The binding site on this anti-sigma factor antagonist posed a problem of mixed chemistry. Its largely helical surface set hydrophobic side chains among hydroxyl groups and charges of both signs, so a binder had to cover the former without stranding the latter away from water. The starting design was a helical minibinder of 64 residues.

Target sequence: MTLESGGAAVGRFTVTENGSPGEQGESVLRLTGELDHDSAPTLRTAFARWDDAGATRVLVDCSGLDFCDSTGINLLLDARTRAQARGGIVALVGMTPRVARVFEITGAATLFPRYASLAEARTAAAD

Starting binder: SFMIKVQLYFVAKRNIKKAKKLLKYMKKNKNKYSPQAIRDQKQDVKEKKALLKDLGEELIAEAQ

Folding the sequences together gives this model.
């Protein structure tokens, strides 16, 4: 991670993890900031924890995500592949217009279940 | 998964070609578009080209 490149506008990326063990096996990863080459390891580590826990429903809350590049898209695709291998899914929640455009330009949007909010995602799971 | 990433690259390339075509049309028809709309389209094309470059570099790296 590089905090030094000018010292003034260093982006901070955080992942807030919440689990809901039990029948549904839901995990929520709330992303804040910019997802790129420098911040990708933070998210990769979070995915590894939930992969190890066997989470079958991983919700990535993108409502605080201001930027996502090809590194971020590929990281999410890799997480999708690992979740599918265990019979699970990775869903994207609350994508901002800027991030949604990146997913639409590449066609990656069609590869993930998508919801406008966590409430909507949880309502869909109850069905 | 590598083939899915290749697909993303070519979908992005096609969409960028469309964005460049729109920009070319806007520049030929400046009386129909505000200067800000043209600047926004130029920035959009620039950002998309950067994404395509990054996608391509990652494909090359993964193939090695």
């Amino acid at each position: 991670m590089t905090l030094e490149s000018g010292g003034a506008a260093v982006g901070r990326f955080t992942v807030t993890e919440n689990g809901s063990p039990g029948e549904q096996g839901e995990s929520v990863l709330r992303l804040t900031g910019e997802l790129d080459h420098d911040s990708a390891p933070t998210l990769r580590t979070a995915f590894a924890r939930w992969d190890d826990a066997g989470a079958t429903r991983v919700l990535v809350d993108c409502s605080g995500l201001d930027f996502c590049d090809s590194t971020g898209i590929n990281l999410l695709l890799d997480a999708r592949t690992r979740a599918q291998a265990r019979g699970g899914i990775v869903a994207l929640v609350g994508m901002t217009p800027r991030v949604a455009r990146v997913f639409e330009i590449t066609g990656a949007a069609t590869l993930f279940p998508r919801y406008a909010s966590l409430a909507e995602a949880r309502t869909a799971a109850a069905d | 998964s590598f083939m899915i990433k290749v697909q993303l690259y070519f979908v992005a390339k096609r969409n960028i070609k469309k964005a460049k075509k729109l920009l070319k049309y806007m520049k030929k028809n400046k009386n129909k578009y505000s200067p800000q709309a043209i600047r926004d389209q130029k920035q959009d094309v620039k950002e998309k080209k950067a994404l395509l470059k990054d996608l391509g570099e990652e494909l090359i790296a993964e193939a090695q």

Nothing was measured in a laboratory: every structure was predicted, and each effect was judged from the computed interface. Each trial swapped one or two residues of the working design, the best binder up to that point. Residues numbered above 64 belong to the target, and all others named here belong to the binder.

## Trial 1: Glu58Asp

Glu58, in the binder's second helix, hydrogen-bonded to target Thr71 and Asn74. For its swap to aspartate, the predicted outcome was a gain of affinity. Asp58 bonded to Ser70 and Asn74, and binder Asp54 no longer lay near the like charge of Asp69. The shorter side chain probably fitted this spot better, and the swap was kept.

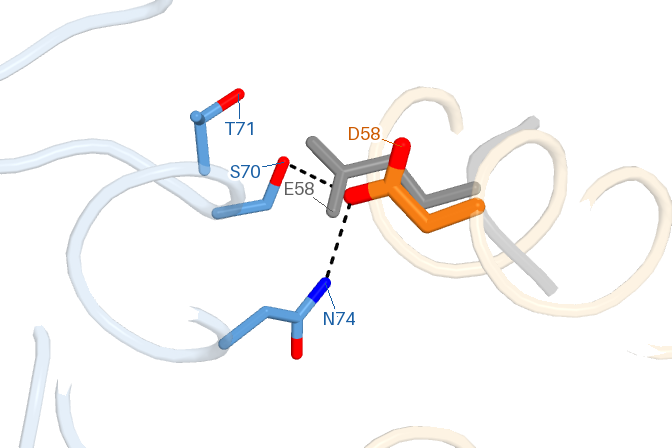
Glu58Asp beside target Ser70, Thr71 and Asn74, with the old side chain gray, the new one orange and target residues blue. Dashes in these pictures mark polar contacts in a single prediction; the discussion ignores those that don't recur across predictions.

## Trial 2: Lys48Ala

Lys48, also in the second helix, rested against target Ile105. Following its swap to alanine, the binder was predicted to bind more strongly. Ala48 still touched Ile105, and binder Asn15 gained packing there. A methyl group apparently suited this hydrophobic neighbor better than a long, charged chain. The swap was carried forward.

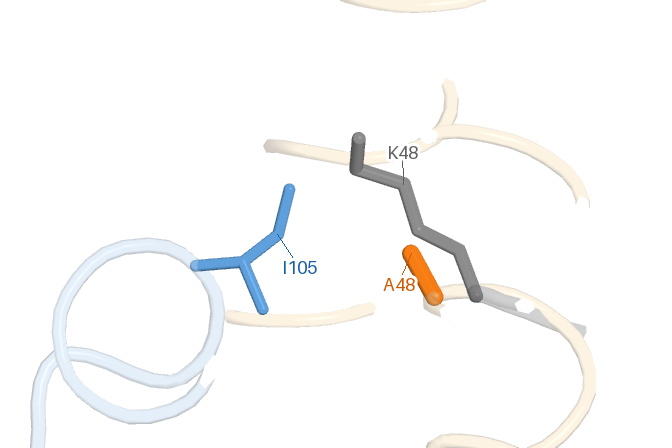
Lys48Ala beside target Ile105.

## Trial 3: Asp44Leu

Asp44, in the second helix, formed a salt bridge with target Arg101. Leucine made the binder inferior to the working design in predicted binding. Leu44 lay against Arg101, while binder Leu51 traded contact with Val102 for Asp69. A purely hydrophobic group was probably a poor partner for the charged arginine.

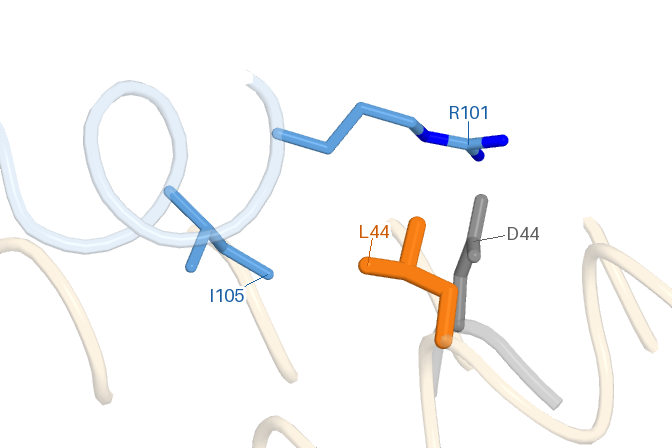
Asp44Leu with target Arg101 and Ile105.

## Trial 4: Asp54Gly

Asp54, in the second helix, only grazed target Ser70. Against the working design, the computed outcome for glycine was a wash. Gly54 remained marginal, Leu51 gained contact with Asp69, and Ala48 left Ile105. The aspartate seemed to contribute little, and the swap was not adopted.

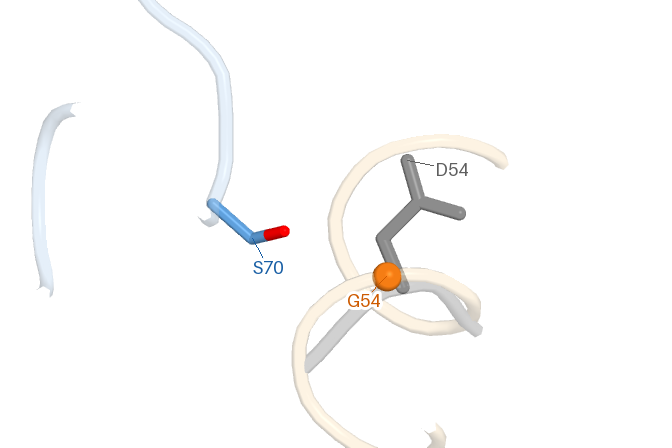
Asp54Gly near target Ser70.

## Trial 5: Ser1Asp+Leu51Tyr

Ser1, at the binder's tip, brushed target Thr81, while Leu51 in the second helix nestled against Ser70, Val102 and Thr106. Introducing aspartate and tyrosine gave far looser modelled binding. Asp1 found no lasting partner, and Tyr51 met Ser70, Ile73 and Thr106. In the first helix, Ile4 lost Leu77, and Leu8 and Val11 lost Thr106. The ring may have displaced that helix, although this trial could not separate the swaps.

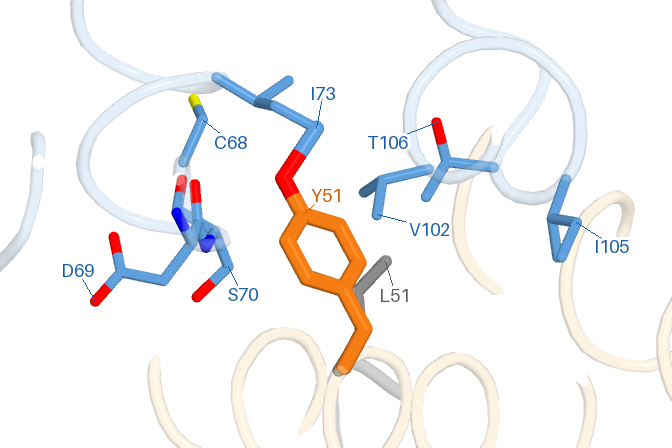
Leu51Tyr among target Ser70, Ile73, Val102 and Thr106.

## Trial 6: Asp58Pro

Asp58 hydrogen-bonded to target Ser70 and Asn74. For proline, the predicted outcome was a loss of affinity. Pro58 made no consistent contact with the target. Lacking a backbone amide hydrogen, proline probably disturbed the helix as well as removing those bonds.

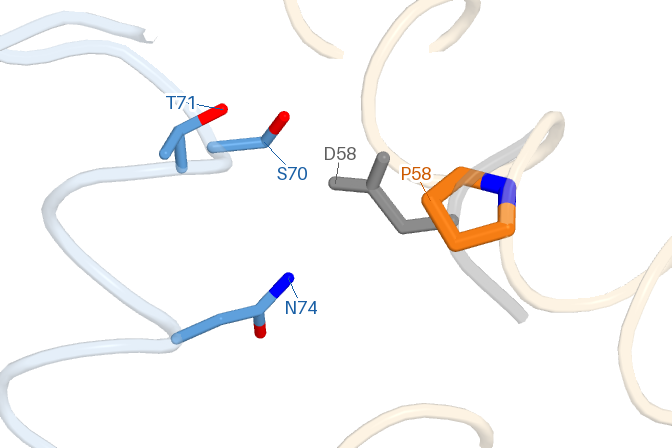
Asp58Pro with target Ser70, Thr71 and Asn74.

## Trial 7: Leu8Gln

Leu8, in the first helix, sat against target Thr106 and Ala108. Following its swap to glutamine, the binder was expected to bind far more weakly. Gln8 merely skimmed those residues, Leu77, Gly107 and Leu111, and a new hydrogen bond from Ser1 to Asp78 did not compensate. This largely nonpolar patch probably offered an amide little in return for shedding water.

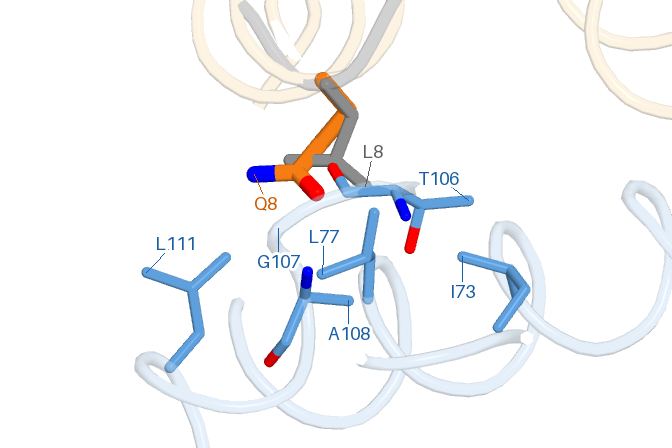
Leu8Gln among target Leu77, Thr106, Ala108 and Leu111.

## Trial 8: Ser1Val+Asp44Glu

Ser1 lightly touched target Thr81, and Asp44 paired with Arg101. Valine and glutamate together left predicted binding on par with the working design. Val1 leaned on Thr81, and Glu44 contacted Arg101 without a salt bridge. The changes were either minor or offsetting, and neither was kept.

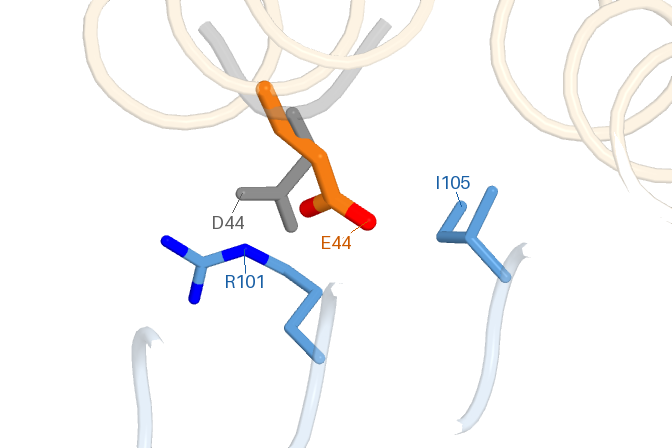
Asp44Glu with target Arg101 and Ile105.

## Trial 9: Ala12Tyr

Ala12, in the first helix, pressed against target Thr106. The computed binding outcome for tyrosine was a large loss. The variant could not be placed reliably on the target, so its contacts were unknown. A space suited to a methyl group plausibly had no room for a ring.

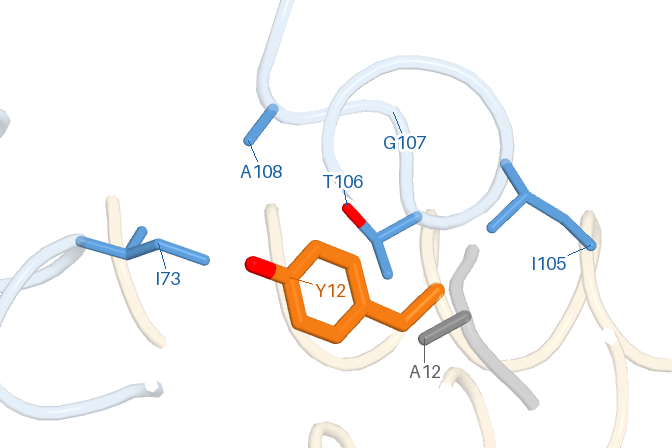
Ala12Tyr with target Ile105, Thr106 and their neighbors.

## Trial 10: Leu51Phe+Asp54Glu

Leu51 contacted target Ser70, Val102 and Thr106, while Asp54 scarcely reached Ser70. Introducing phenylalanine and glutamate gave much looser predicted binding. Phe51 exchanged Val102 for Ile73, and Glu54 settled on Ser70 near the negative Asp69. Leu8 and Val11 lost Thr106, and Lys5 lost its salt bridge to Asp78. Both crowding and charge repulsion may have contributed.

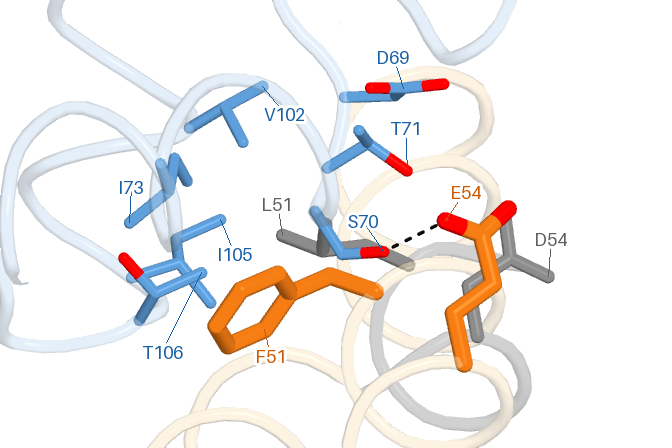
Leu51Phe+Asp54Glu with target Asp69, Ser70, Ile73, Val102 and Thr106.

## Trial 11: Ile4Tyr+Leu51Ser

Ile4, in the first helix, lay on target Leu77, and Leu51 on Ser70, Val102 and Thr106. For tyrosine and serine together, the predicted outcome was a large loss of affinity. No dependable binding arrangement emerged. Added bulk at position 4, lost hydrophobic surface at position 51, or both could have been responsible.

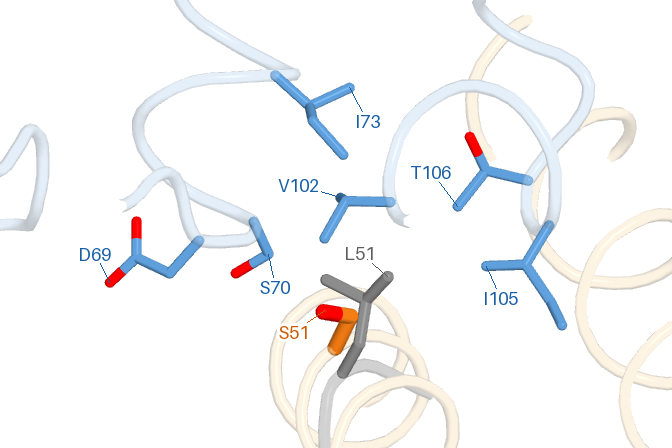
Leu51Ser, with the variant laid onto the earlier design's pose, near target Ser70, Val102 and Thr106.

## Trial 12: Asp58Asn

Asp58 offered its carboxylate to target Ser70 and Asn74. Following its swap to asparagine, the binder was predicted to bind about as strongly as before. Asn58 bonded only to Ser70, Asp54 approached Asp69, and Ala48 lost Ile105. A negative charge at position 58 therefore seemed dispensable, though the working design retained aspartate.

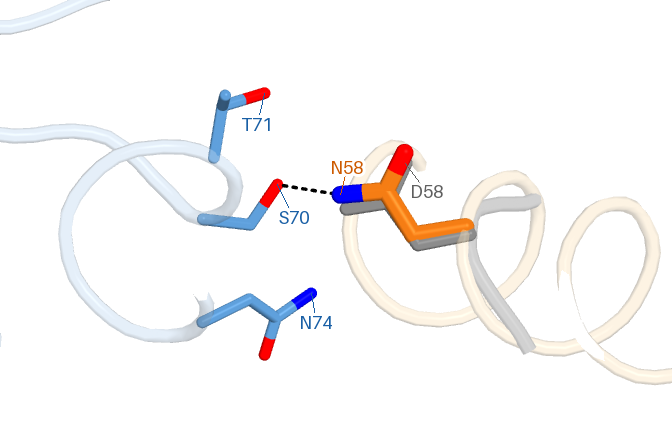
Asp58Asn with target Ser70, Thr71 and Asn74.

## Trial 13: Asp44Gln+Leu55Met

Asp44 formed its salt bridge with target Arg101, and Leu55, farther along the second helix, touched Ser70. Glutamine and methionine made the binder superior to the working design in modelled binding. Gln44 lay along Arg101, and Met55 reached Thr106. Lys5 and Leu8 took over contact with Leu77 from Ile4, and Ser1 gained a backbone hydrogen bond to Thr81, while Leu8 left Thr106 and Ala48 left Ile105. Flexible methionine may have let the interface resettle while glutamine kept position 44 polar, but neither could be credited alone. Both were carried forward.

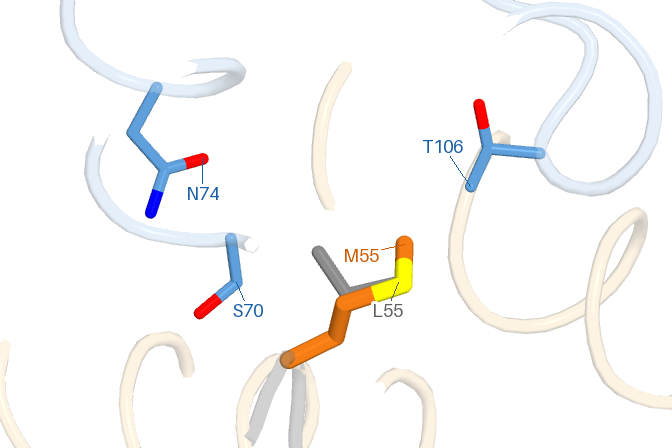
Leu55Met with target Ser70, Asn74 and Thr106.

## Trial 14: Leu51Tyr

Leu51 now touched target Asp69, Ser70 and Thr106. Against the updated working design, the computed outcome for tyrosine alone was a large loss. Tyr51 added Ile73 and Val102 and hydrogen-bonded to the backbone of Asp69 and Ser70. However, Ser1 lost Thr81, Lys5 lost Leu77, and binder Glu47 switched its salt bridge from Arg98 to Arg101. The ring apparently won local contacts at the expense of the overall fit.

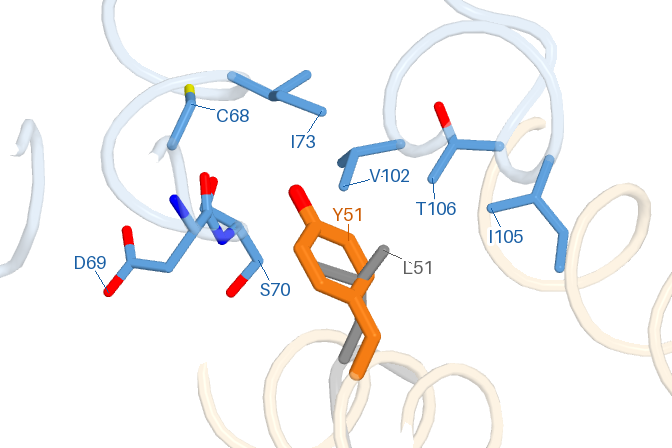
Leu51Tyr among target Asp69, Ser70, Ile73, Val102 and Thr106.

## Trial 15: Asp58Leu

Asp58 still hydrogen-bonded to target Ser70 and Asn74. Introducing leucine left predicted binding about steady. Leu58 rested on Ser70 and Thr71, and Lys5 lost Leu77. Packing by a side chain of similar length could apparently replace the hydrogen bonds. The swap was not adopted.

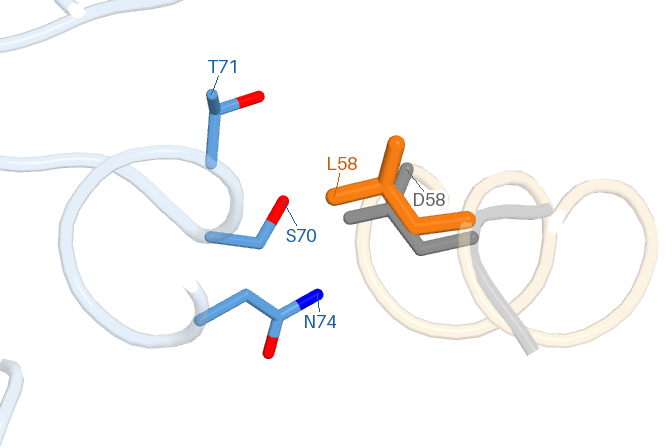
Asp58Leu with target Ser70, Thr71 and Asn74.

## Trial 16: Asn15Phe

Asn15, in the first helix, lay against target Ile105 and hydrogen-bonded to its backbone. For phenylalanine, the predicted outcome was a large loss of affinity. Phe15 kept the packing but could not make the bond, which suggested that the amide helped anchor this helix, although the ring's bulk may also have mattered.

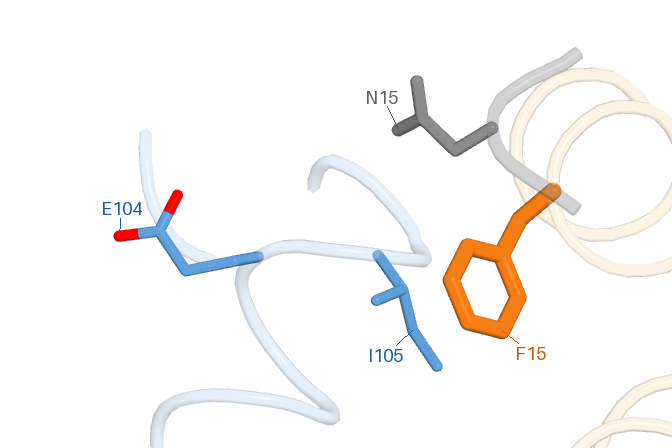
Asn15Phe beside target Glu104 and Ile105.

## Trial 17: Lys5His

Lys5, in the first helix, stretched across target Asn74 and Leu77 and formed a salt bridge with Asp78. Following its swap to histidine, the binder was expected to bind more weakly. His5 retained only Asn74, while Ser1 lost Thr81, Leu8 lost Leu111, and Leu51 lost Thr106. Histidine probably lacked both the reach and the reliable charge of lysine.

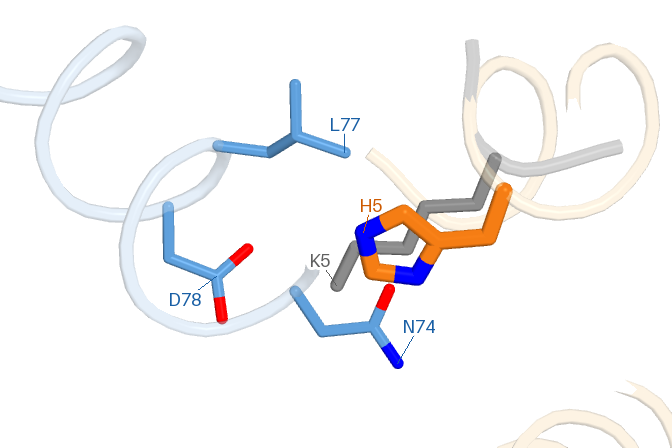
Lys5His with target Asn74, Leu77 and Asp78.

## Trial 18: Leu51Thr

Leu51 sat against target Asp69, Ser70 and Thr106. Threonine made the binder inferior to the working design in predicted binding. Thr51 only brushed Val102 and Thr106. Ala48 regained Ile105, but Lys5 lost Leu77, Val11 lost Thr106, and Glu47 lost Arg98. Threonine seemed too short and polar to fill the space.

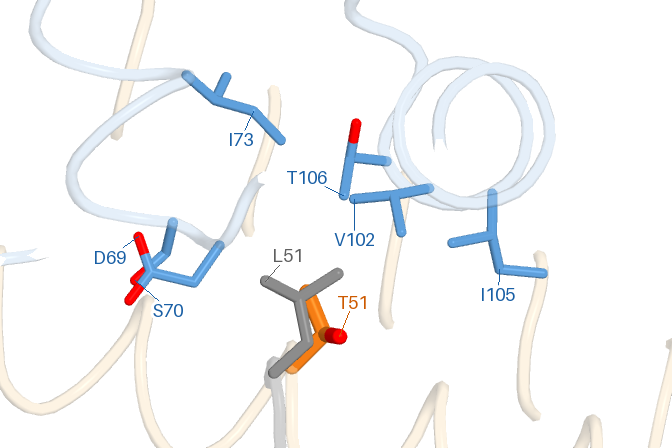
Leu51Thr among target Asp69, Ser70, Val102 and Thr106.

## What the target asked of a binder

The best design came from trial 13 and carried Asp44Gln+Lys48Ala+Leu55Met+Glu58Asp. It was predicted to bind far better than the start, with a confidently modelled interface.

Final binder: SFMIKVQLYFVAKRNIKKAKKLLKYMKKNKNKYSPQAIRDQKQQVKEAKALLKDMGEDLIAEAQ

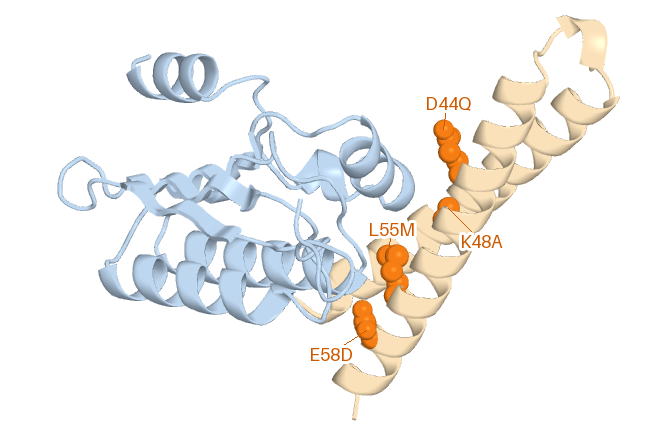
The final complex, with the target pale blue, the binder pale orange and side chains that differ from the start as orange spheres.

The predictions favored a closely fitted hydrophobic center: binder Leu8 against target Leu77, Ala108 and Leu111, with Val11, a small Ala12 and a medium-sized, aliphatic Leu51 around Thr106. Flanking it, they favored an amide at position 15 for the backbone of Ile105 and a long, positive side chain at position 5 for Asp78.

Alanine was preferred to lysine at position 48, while polar Gln44 and flexible Met55 were supported only as a pair. Position 58 seemed to depend more on length than charge, accepting aspartate, asparagine or leucine, and position 54 tolerated losing its side chain.

The predictions argued against aromatic rings at positions 12, 15 and 51, polar replacements for Leu8 or Leu51, leucine at position 44 and proline at position 58. Above all, they favored side chains that let both helices stay seated on the target.